The target is the cobalamin biosynthesis protein CbiX from Enterobacteriaceae.

Target sequence: MKLITLLNKHFDTDLKEYEDENGVNHPAIWVYEKGEDCEPVVVLKATEQPEIWKVGNVYSAITHNALLSETELKALVKAGKVMK

Starting minibinder sequence: SFVRGSQRALAFLRMLVKGVNPDKEAEYDRVVKEALEEGRAKGFSEEETYNLAIERAAEHARKVLKEYKANN

Folding the sequences together gives this model.
Amino acid sequence: MKLITLLNKHFDTDLKEYEDENGVNHPAIWVYEKGEDCEPVVVLKATEQPEIWKVGNVYSAITHNALLSETELKALVKAGKVMK
Amino acid sequence: SFVRGSQRALAFLRMLVKGVNPDKEAEYDRVVKEALEEGRAKGFSEEETYNLAIERAAEHARKVLKEYKANN
Repeated sequence: MKLITLLNKHFDTDLKEYEDENGVNHPAIWVYEKGEDCEPVVVLKATEQPEIWKVGNVYSAITHNALLSETELKALVKAGKVMK
Repeated sequence: SFVRGSQRALAFLRMLVKGVNPDKEAEYDRVVKEALEEGRAKGFSEEETYNLAIERAAEHARKVLKEYKANN
């Protein structure tokens, strides 16, 4: 099952680019609480490694150290059953 | 604000940790608290401090998942 499909069981998602502090756009998954579309709970930002995601927010540059693999994220989200 | 956004990301990771092993929530909270204290003690900006906390929280989530898989 794809990561975005698992996320959509508990959240609303939007596949849109994230603009970093240098003005460069990156693919990202913007994750919202169900019924919200203004302030994300998290932004999962694509990296140069296709299976690796940065975990961050909309307001700050993400350090390279907040990384989780897509496999790790799927396992964590699958186990997580809480809407909030 | 960046603080509110960081707190929401930390709550997201906390929820994932709880889902894997609820017994690890207290350790998660300690990891986040210690990271925030470390950043502030080192004179980091609020952004740097919360980025450190999110990094440590992600590492904790990975550890919790790894331990869960090793025991199941």

All structures and changes in binding described here come from a computational model that evaluates predicted interfaces, and none has been measured.

## Round 1: G5S

The first swap, G5S, falls in the binder's first helix, where Gly5 only grazes the target's Glu39, Val41, Asn57 and Tyr59. Predicted affinity rises, and this design becomes the incumbent, the running best on which the next swap is made.

Ser5 rests against Asn57 and Tyr59, and the binder's Phe2 also settles onto Asn57, although its Met15 loses the target's Val82. A side chain probably fills space that glycine leaves empty, and may also steady the helix.

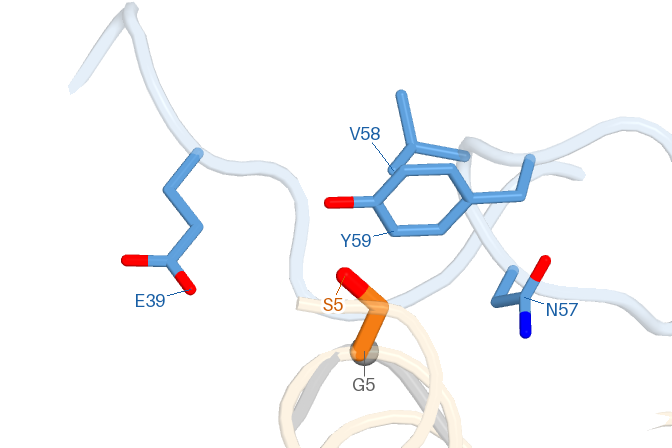
G5S beside the target's Glu39, Asn57, Val58 and Tyr59, with the old side chain in gray, the new one in orange and target residues in blue. Each close-up shows one of several predicted models, with close polar atoms joined by dashes; only those that persist from model to model count as bonds in the text.

## Round 2: M15R

Farther along the same helix, M15R replaces a methionine that lies against the target's Phe11. Predicted binding is stronger, and the swap is kept.

Arg15 preserves the Phe11 contact and adds a salt bridge to the target's Glu33, while the binder's Phe12 picks up the target's Leu7. Arginine seems suited to this mixed surface, since its long stem can cover the ring while its charged tip reaches the acid.

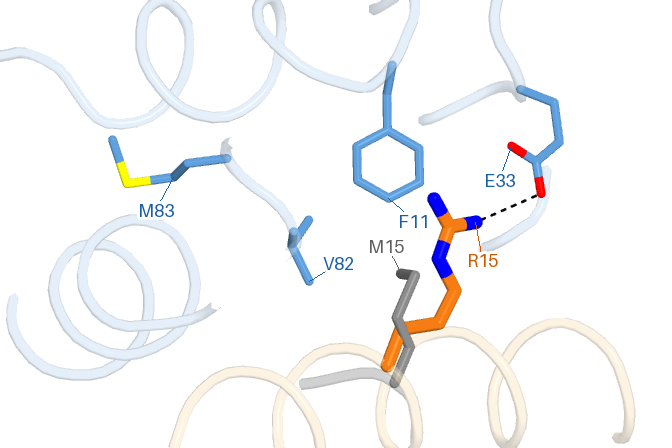
M15R with the target's Phe11, Glu33, Val82 and Met83.

## Round 3: R62Y

R62Y concerns the binder's third helix. There Arg62 hydrogen-bonds to the backbone of the target's Leu67, lies along Leu68 and Glu72, and forms a salt bridge with the latter. Predicted affinity falls sharply, so the arginine stays.

Tyr62 merely leans on Glu72, and the binder's Phe12 loses the target's Leu7. A rigid, neutral ring apparently cannot replace a side chain that supplies charge, hydrogen bonding and packing together.

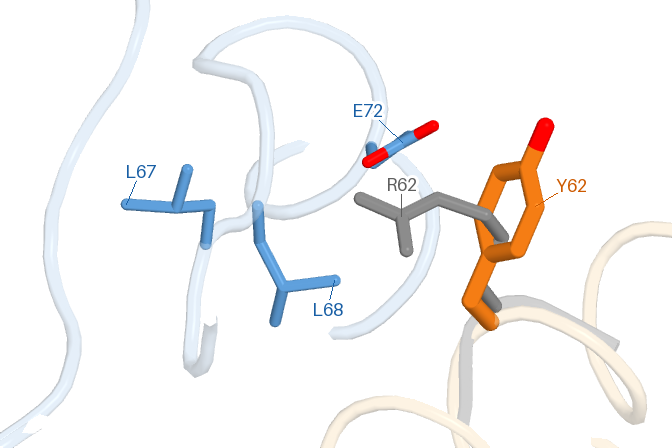
R62Y near the target's Leu67, Leu68 and Glu72.

## Round 4: S5M

With S5M, a longer, nonpolar side chain replaces the serine that touches the target's Asn57 and Tyr59. The swap is predicted to be helpful, and Met5 joins Arg15 in the incumbent.

Methionine retains both contacts and extends to the target's Glu39 and Val58, while the binder's Arg8 gains a salt bridge to Glu39. The benefit may come from laying more nonpolar surface against this loop, though the round does not show which contacts matter.

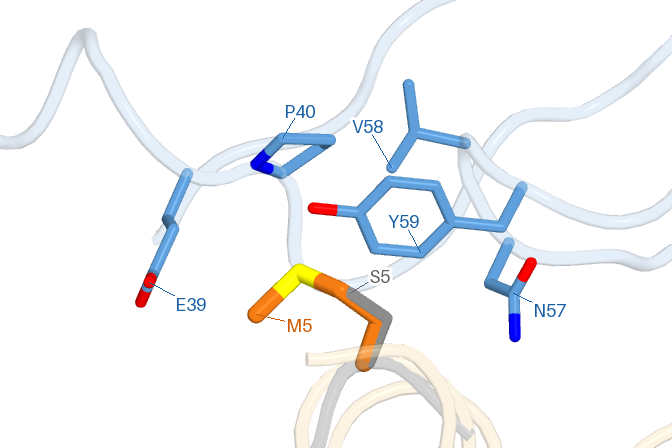
S5M among the target's Glu39, Pro40, Asn57, Val58 and Tyr59.

## Round 5: V20I

V20I adds one carbon to the binder's Val20, which sits late in the first helix against the target's Leu76 and Ala79. Predicted affinity is much lower, and the incumbent stands.

Ile20 touches the same residues, so the contacts do not explain the loss. One possibility is that the space beside this target helix is too tight for the extra bulk.

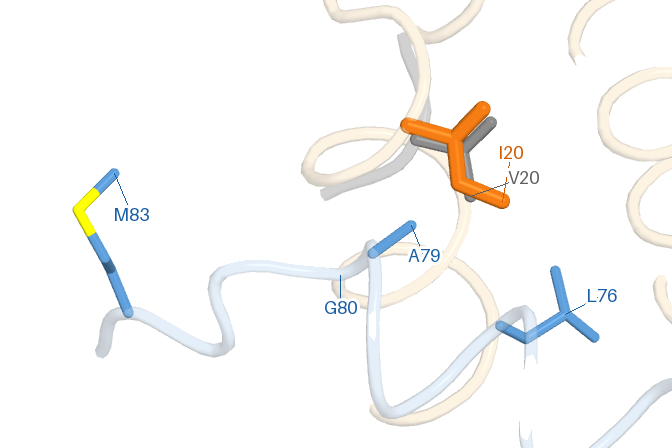
V20I with the target's Leu76, Ala79, Gly80 and Met83.

## Round 6: R15K

R15K exchanges one positive residue for another where the binder's Arg15 covers the target's Phe11 and pairs with Glu33. Predicted binding is weaker, and arginine is retained.

Lys15 still forms the salt bridge, but it leaves Phe11 and touches the target's Met83 instead. Charge alone therefore seems insufficient. Of the three residues seen at this position, only arginine engages both the ring and the acid.

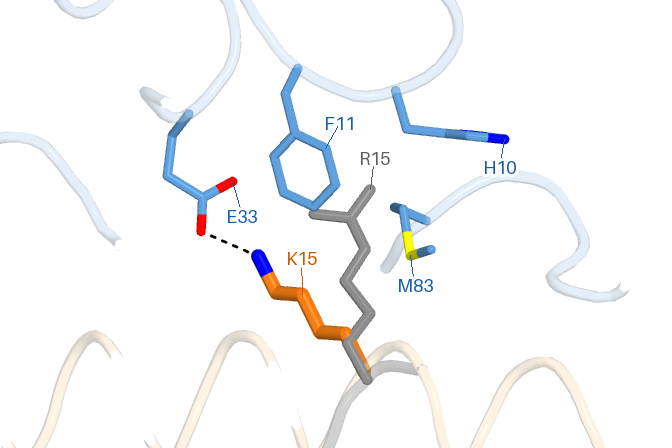
R15K alongside the target's His10, Phe11, Glu33 and Met83.

## Round 7: G19R

The binder's Gly19, in the first helix, makes only glancing contact with the target's Ala79 and Gly80. Replacing it through G19R is predicted to be very harmful, and the swap is discarded.

Arg19 lies against the target's His10 and Gly80 and hydrogen-bonds to His10 and the backbone of Val77, but the binder's Val20 loses Ala79. The new contacts may come at the cost of the close approach that glycine permits.

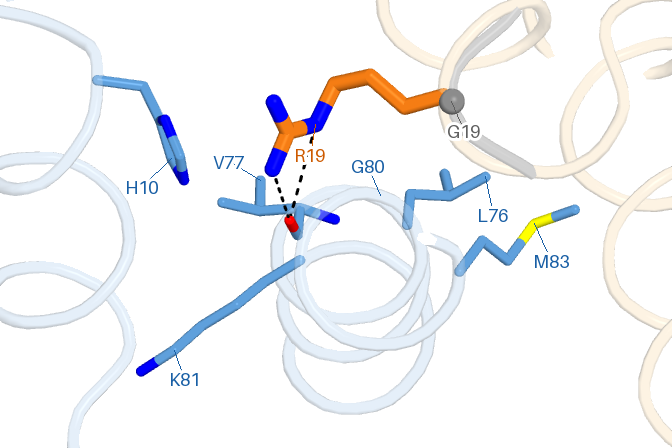
G19R with the target's His10, Leu76, Val77, Gly80, Lys81 and Met83.

## Round 8: R62H

R62H puts histidine in place of the binder arginine that engages the target's Leu67 backbone, Leu68 and Glu72. Predicted affinity drops steeply, leaving the incumbent in place.

His62 offers only a hydrogen bond to Glu72. Elsewhere, the binder's Val20, Glu55 and Ala58 lose the target's Ala79, Ala66 and Leu68, respectively. Like tyrosine, the shorter and mostly uncharged histidine probably fails to anchor the third helix as arginine does.

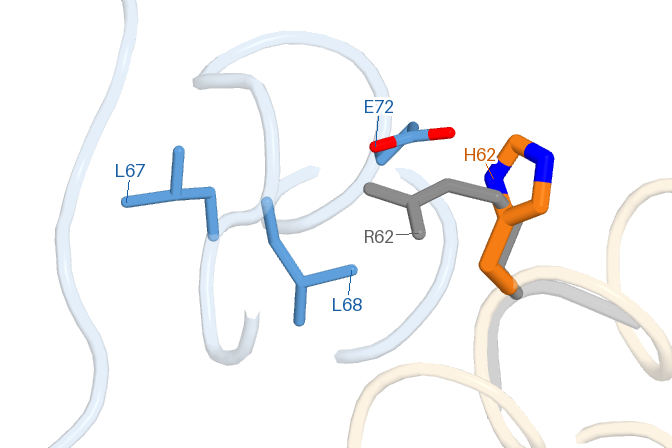
R62H beside the target's Leu67, Leu68 and Glu72.

## Round 9: V20A

V20A trims the binder valine that meets the target's Leu76 and Ala79. The result is far weaker predicted binding, and Val20 remains.

Ala20 loses Leu76 and just brushes Ala79, and a new contact between the binder's Tyr68 and Ala79 evidently does not compensate. With both alanine and isoleucine disfavored, the site appears to need a nonpolar group of closely matched size.

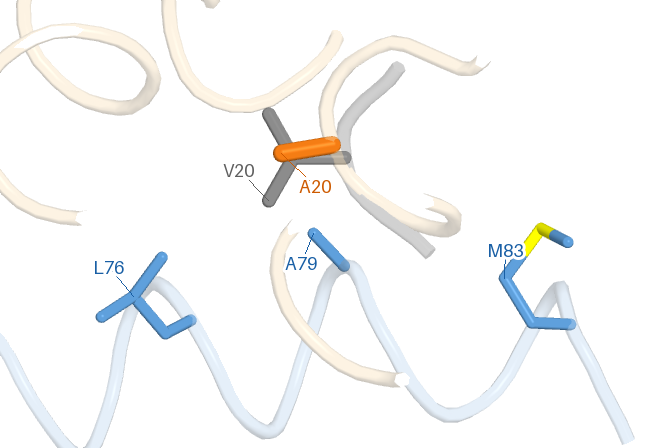
V20A near the target's Leu76, Ala79 and Met83.

## Round 10: S1N

At the binder's amino terminus, S1N alters a loop serine that lightly touches the target's Tyr59. Predicted affinity is essentially unchanged, and the swap is not adopted.

Asn1 is just as loosely associated with Tyr59, and the binder's Val20 loses the target's Ala79 without evident cost. The terminus is probably too peripheral for this polar exchange to matter.

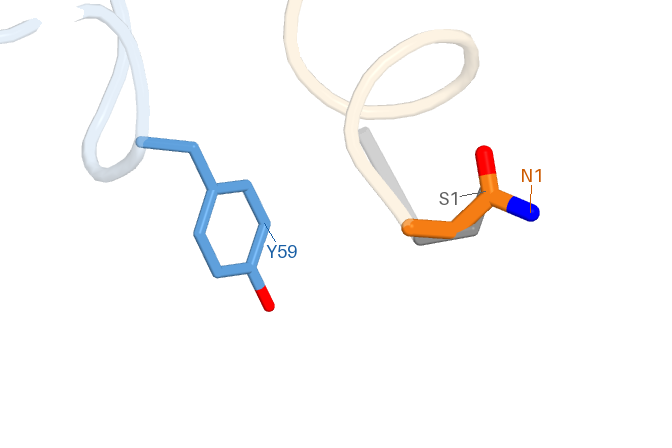
S1N next to the target's Tyr59.

## Round 11: M5P

M5P places proline early in the first helix, where the binder's Met5 spans the target's Glu39, Asn57, Val58 and Tyr59. The swap is predicted to be harmless, but it brings no gain and methionine stays.

Pro5 keeps only Asn57 and Tyr59, and the binder's Ala58 loses the target's Leu68. Proline is often tolerated near the start of a helix. Since it matches methionine here, nonpolar contact with Asn57 and Tyr59 may matter more than reaching Glu39 and Val58.

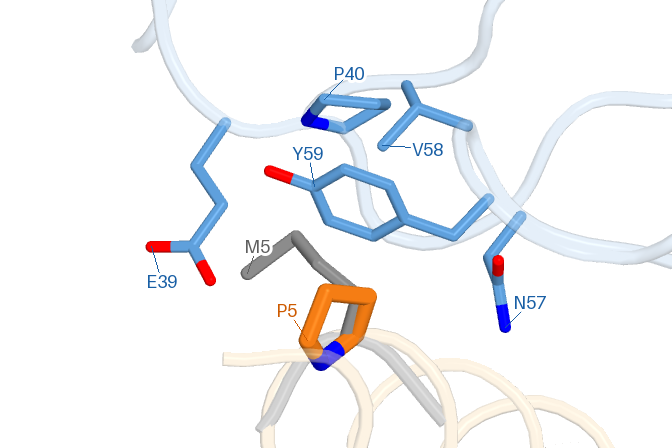
M5P among the target's Glu39, Pro40, Asn57, Val58 and Tyr59.

## Round 12: E47A

E47A removes an acidic side chain from the binder's third helix, where Glu47 only skims the target's Ile62. Predicted binding holds about level, and the incumbent is retained.

Ala47 has no persistent contact with the target. The glutamate presumably contributes little at this edge of the interface.

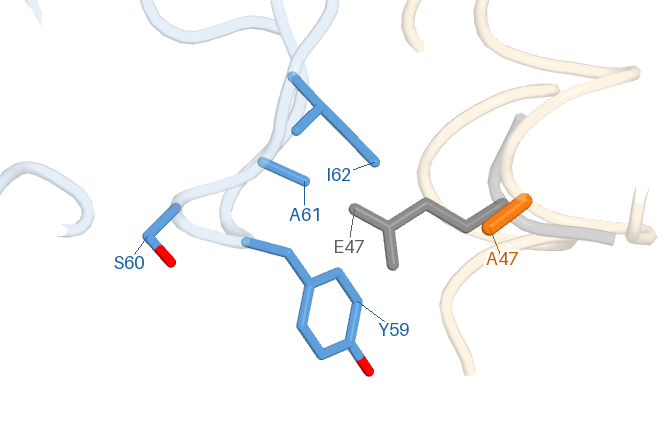
E47A opposite the target's Tyr59, Ser60, Ala61 and Ile62.

## Round 13: A58M

Midway along the third helix, A58M enlarges a binder alanine nestled against the target's Ala66 and Leu68. Predicted affinity falls a long way, and the swap is rejected.

The model cannot place this variant on the target with confidence, so no new contacts can be described. A plausible reading is that the helix lies too close to the target here to accommodate methionine.

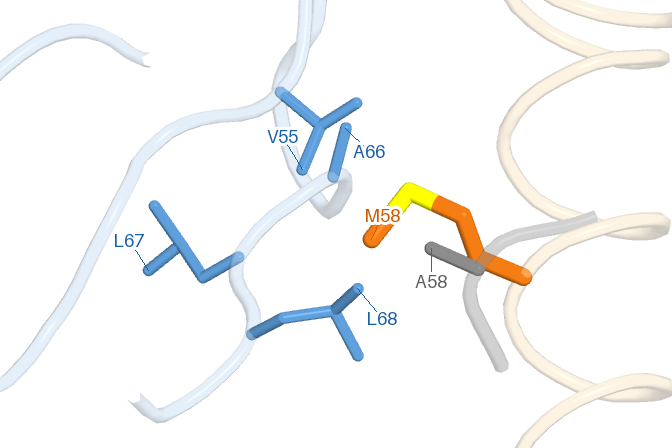
A58M with the target's Val55, Ala66, Leu67 and Leu68.

## Round 14: E55D

E55D shortens the binder's Glu55, a third-helix residue that lies across the target's Asn65 and Ala66. This is predicted to be harmful, so glutamate is kept.

Asp55 still touches Asn65, but trades packing against Ala66 for a hydrogen bond to its backbone. Because the charge is unchanged, the loss may reflect the shorter reach of aspartate or its poorer compatibility with helices.

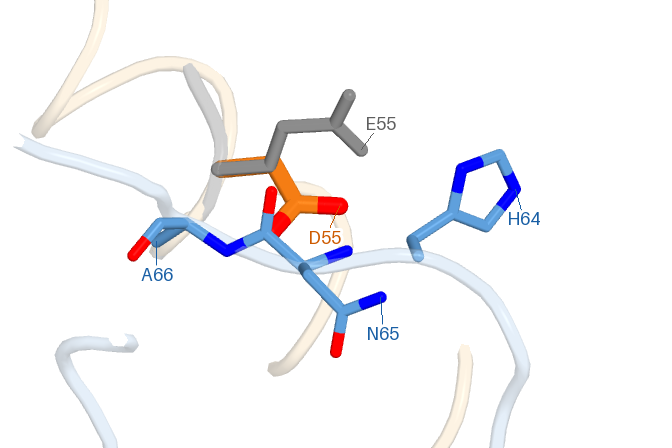
E55D beside the target's His64, Asn65 and Ala66.

## Round 15: A9V

In the first helix, A9V adds two methyl groups to the binder's Ala9, whose backbone hydrogen-bonds to that of the target's Val41. Predicted affinity is higher, and the incumbent now carries Met5, Val9 and Arg15.

Val9 maintains the hydrogen bond and also fits against the target's Val42, Gly56 and Asn57. The branched side chain likely fills a small hollow beside the target's strands without disturbing the backbone.

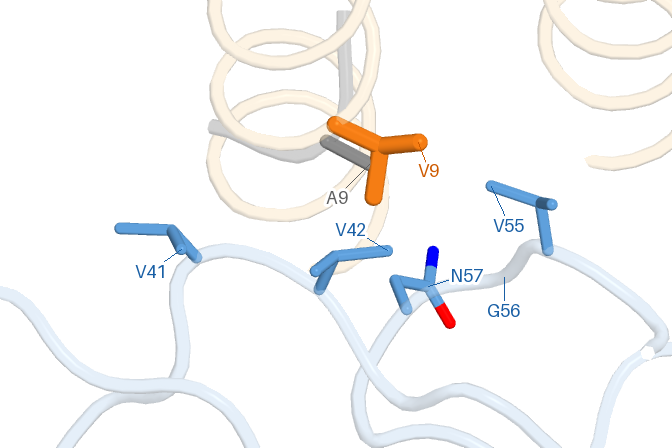
A9V with the target's Val41, Val42, Val55, Gly56 and Asn57.

## Round 16: V20R

V20R introduces a long, charged side chain at the binder's Val20, which in the current incumbent contacts the target's Leu76. Predicted binding weakens, and the swap is set aside.

Arg20 finds no stable partner on the target, so losing the Leu76 contact is the likely cost. The penalty is milder than those for isoleucine and alanine on the earlier incumbent, a difference the contacts do not explain.

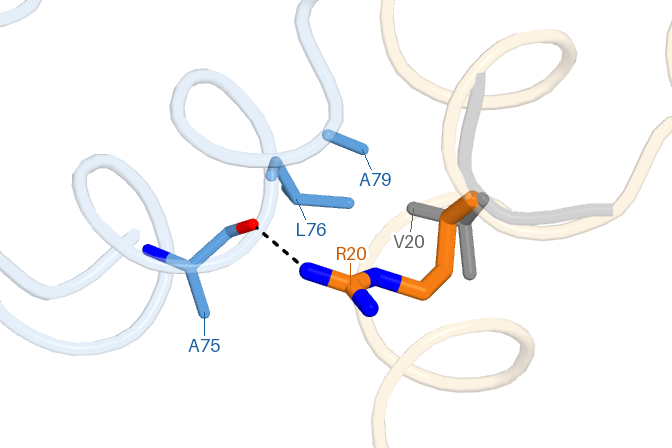
V20R near the target's Ala75, Leu76 and Ala79.

## Round 17: G19T

G19T gives a small, branched side chain to the binder's Gly19, now in faint contact with the target's Ala79, Gly80 and Lys81. Much lower predicted affinity follows, and glycine stays.

Thr19 presses against Gly80, as arginine did. That two such different residues both fare poorly suggests there is little room for a side chain opposite this target loop.

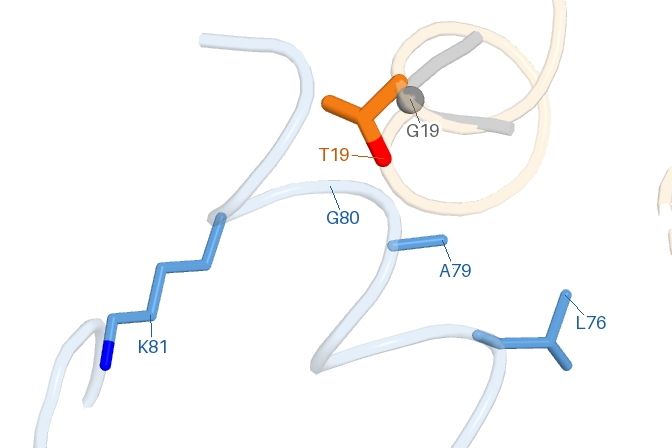
G19T with the target's Leu76, Ala79, Gly80 and Lys81.

## Round 18: N51E

N51E places an acid in the third helix, where the binder's Asn51 makes only slight contact with the target's Ile62 and His64. Predicted affinity stays about the same, and the incumbent is unchanged.

Glu51 lies against the target's Ala61 and Thr63, hydrogen-bonding to Thr63 and to the backbones of Ile62 and Thr63. These bonds may only repay the cost of drawing a charged group away from water.

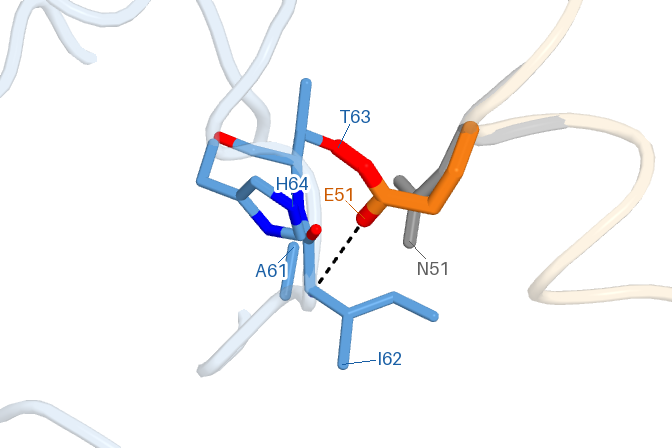
N51E alongside the target's Ala61, Ile62, Thr63 and His64.

## The final design

The best design overall is the incumbent from round 15, which differs from the start by G5M+A9V+M15R. Its predicted binding is far stronger than that of the starting design, and its interface is modelled with confidence.

Final sequence: SFVRMSQRVLAFLRRLVKGVNPDKEAEYDRVVKEALEEGRAKGFSEEETYNLAIERAAEHARKVLKEYKANN

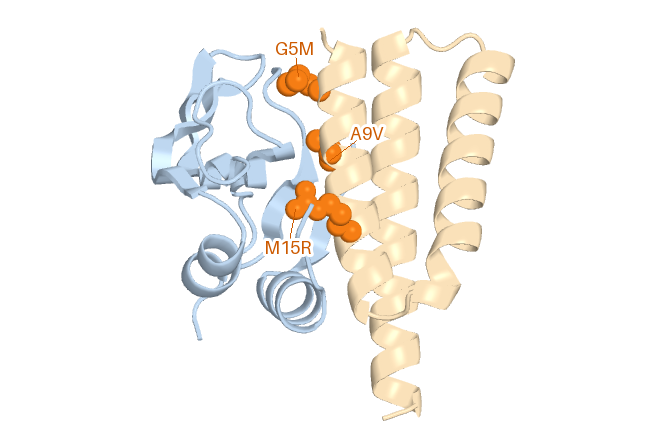
The whole final complex, with the target in pale blue, the binder in pale orange and the side chains that differ from the start as orange spheres.

## What the target wants from a binder

The predictions favor a binder that presents nonpolar side chains of the right size, flanked by arginines. In the first helix, position 5 suits methionine or proline against the target's Asn57 and Tyr59, and position 9 suits valine against Val42, Gly56 and Asn57. Position 15 prefers arginine, which engages both Phe11 and Glu33. Position 19 is best left as glycine, and position 20 as valine against Leu76.

In the third helix, the predictions favor glutamate over aspartate at position 55 and a small residue at position 58, both facing the target's Ala66. Arginine at position 62 appears to be a key anchor, joining the target's Leu67 backbone, Leu68 and Glu72.

Other contacts go untested but are present in the final model. The binder's Phe2, Phe12, Leu13, Leu16, Ala61 and Leu65 supply nonpolar packing, its Ser6 hydrogen-bonds to the target's Asn57, and its Arg4 and Arg8 pair with the target's acidic loop at Glu36 and Glu39.

The predictions argue against added bulk at binder positions 19 and 58, a larger, smaller or charged residue at 20, lysine at 15, and tyrosine or histidine at 62. The swaps tried at peripheral positions 1, 47 and 51 make little difference, and additional hydrogen bonds do not by themselves raise predicted affinity.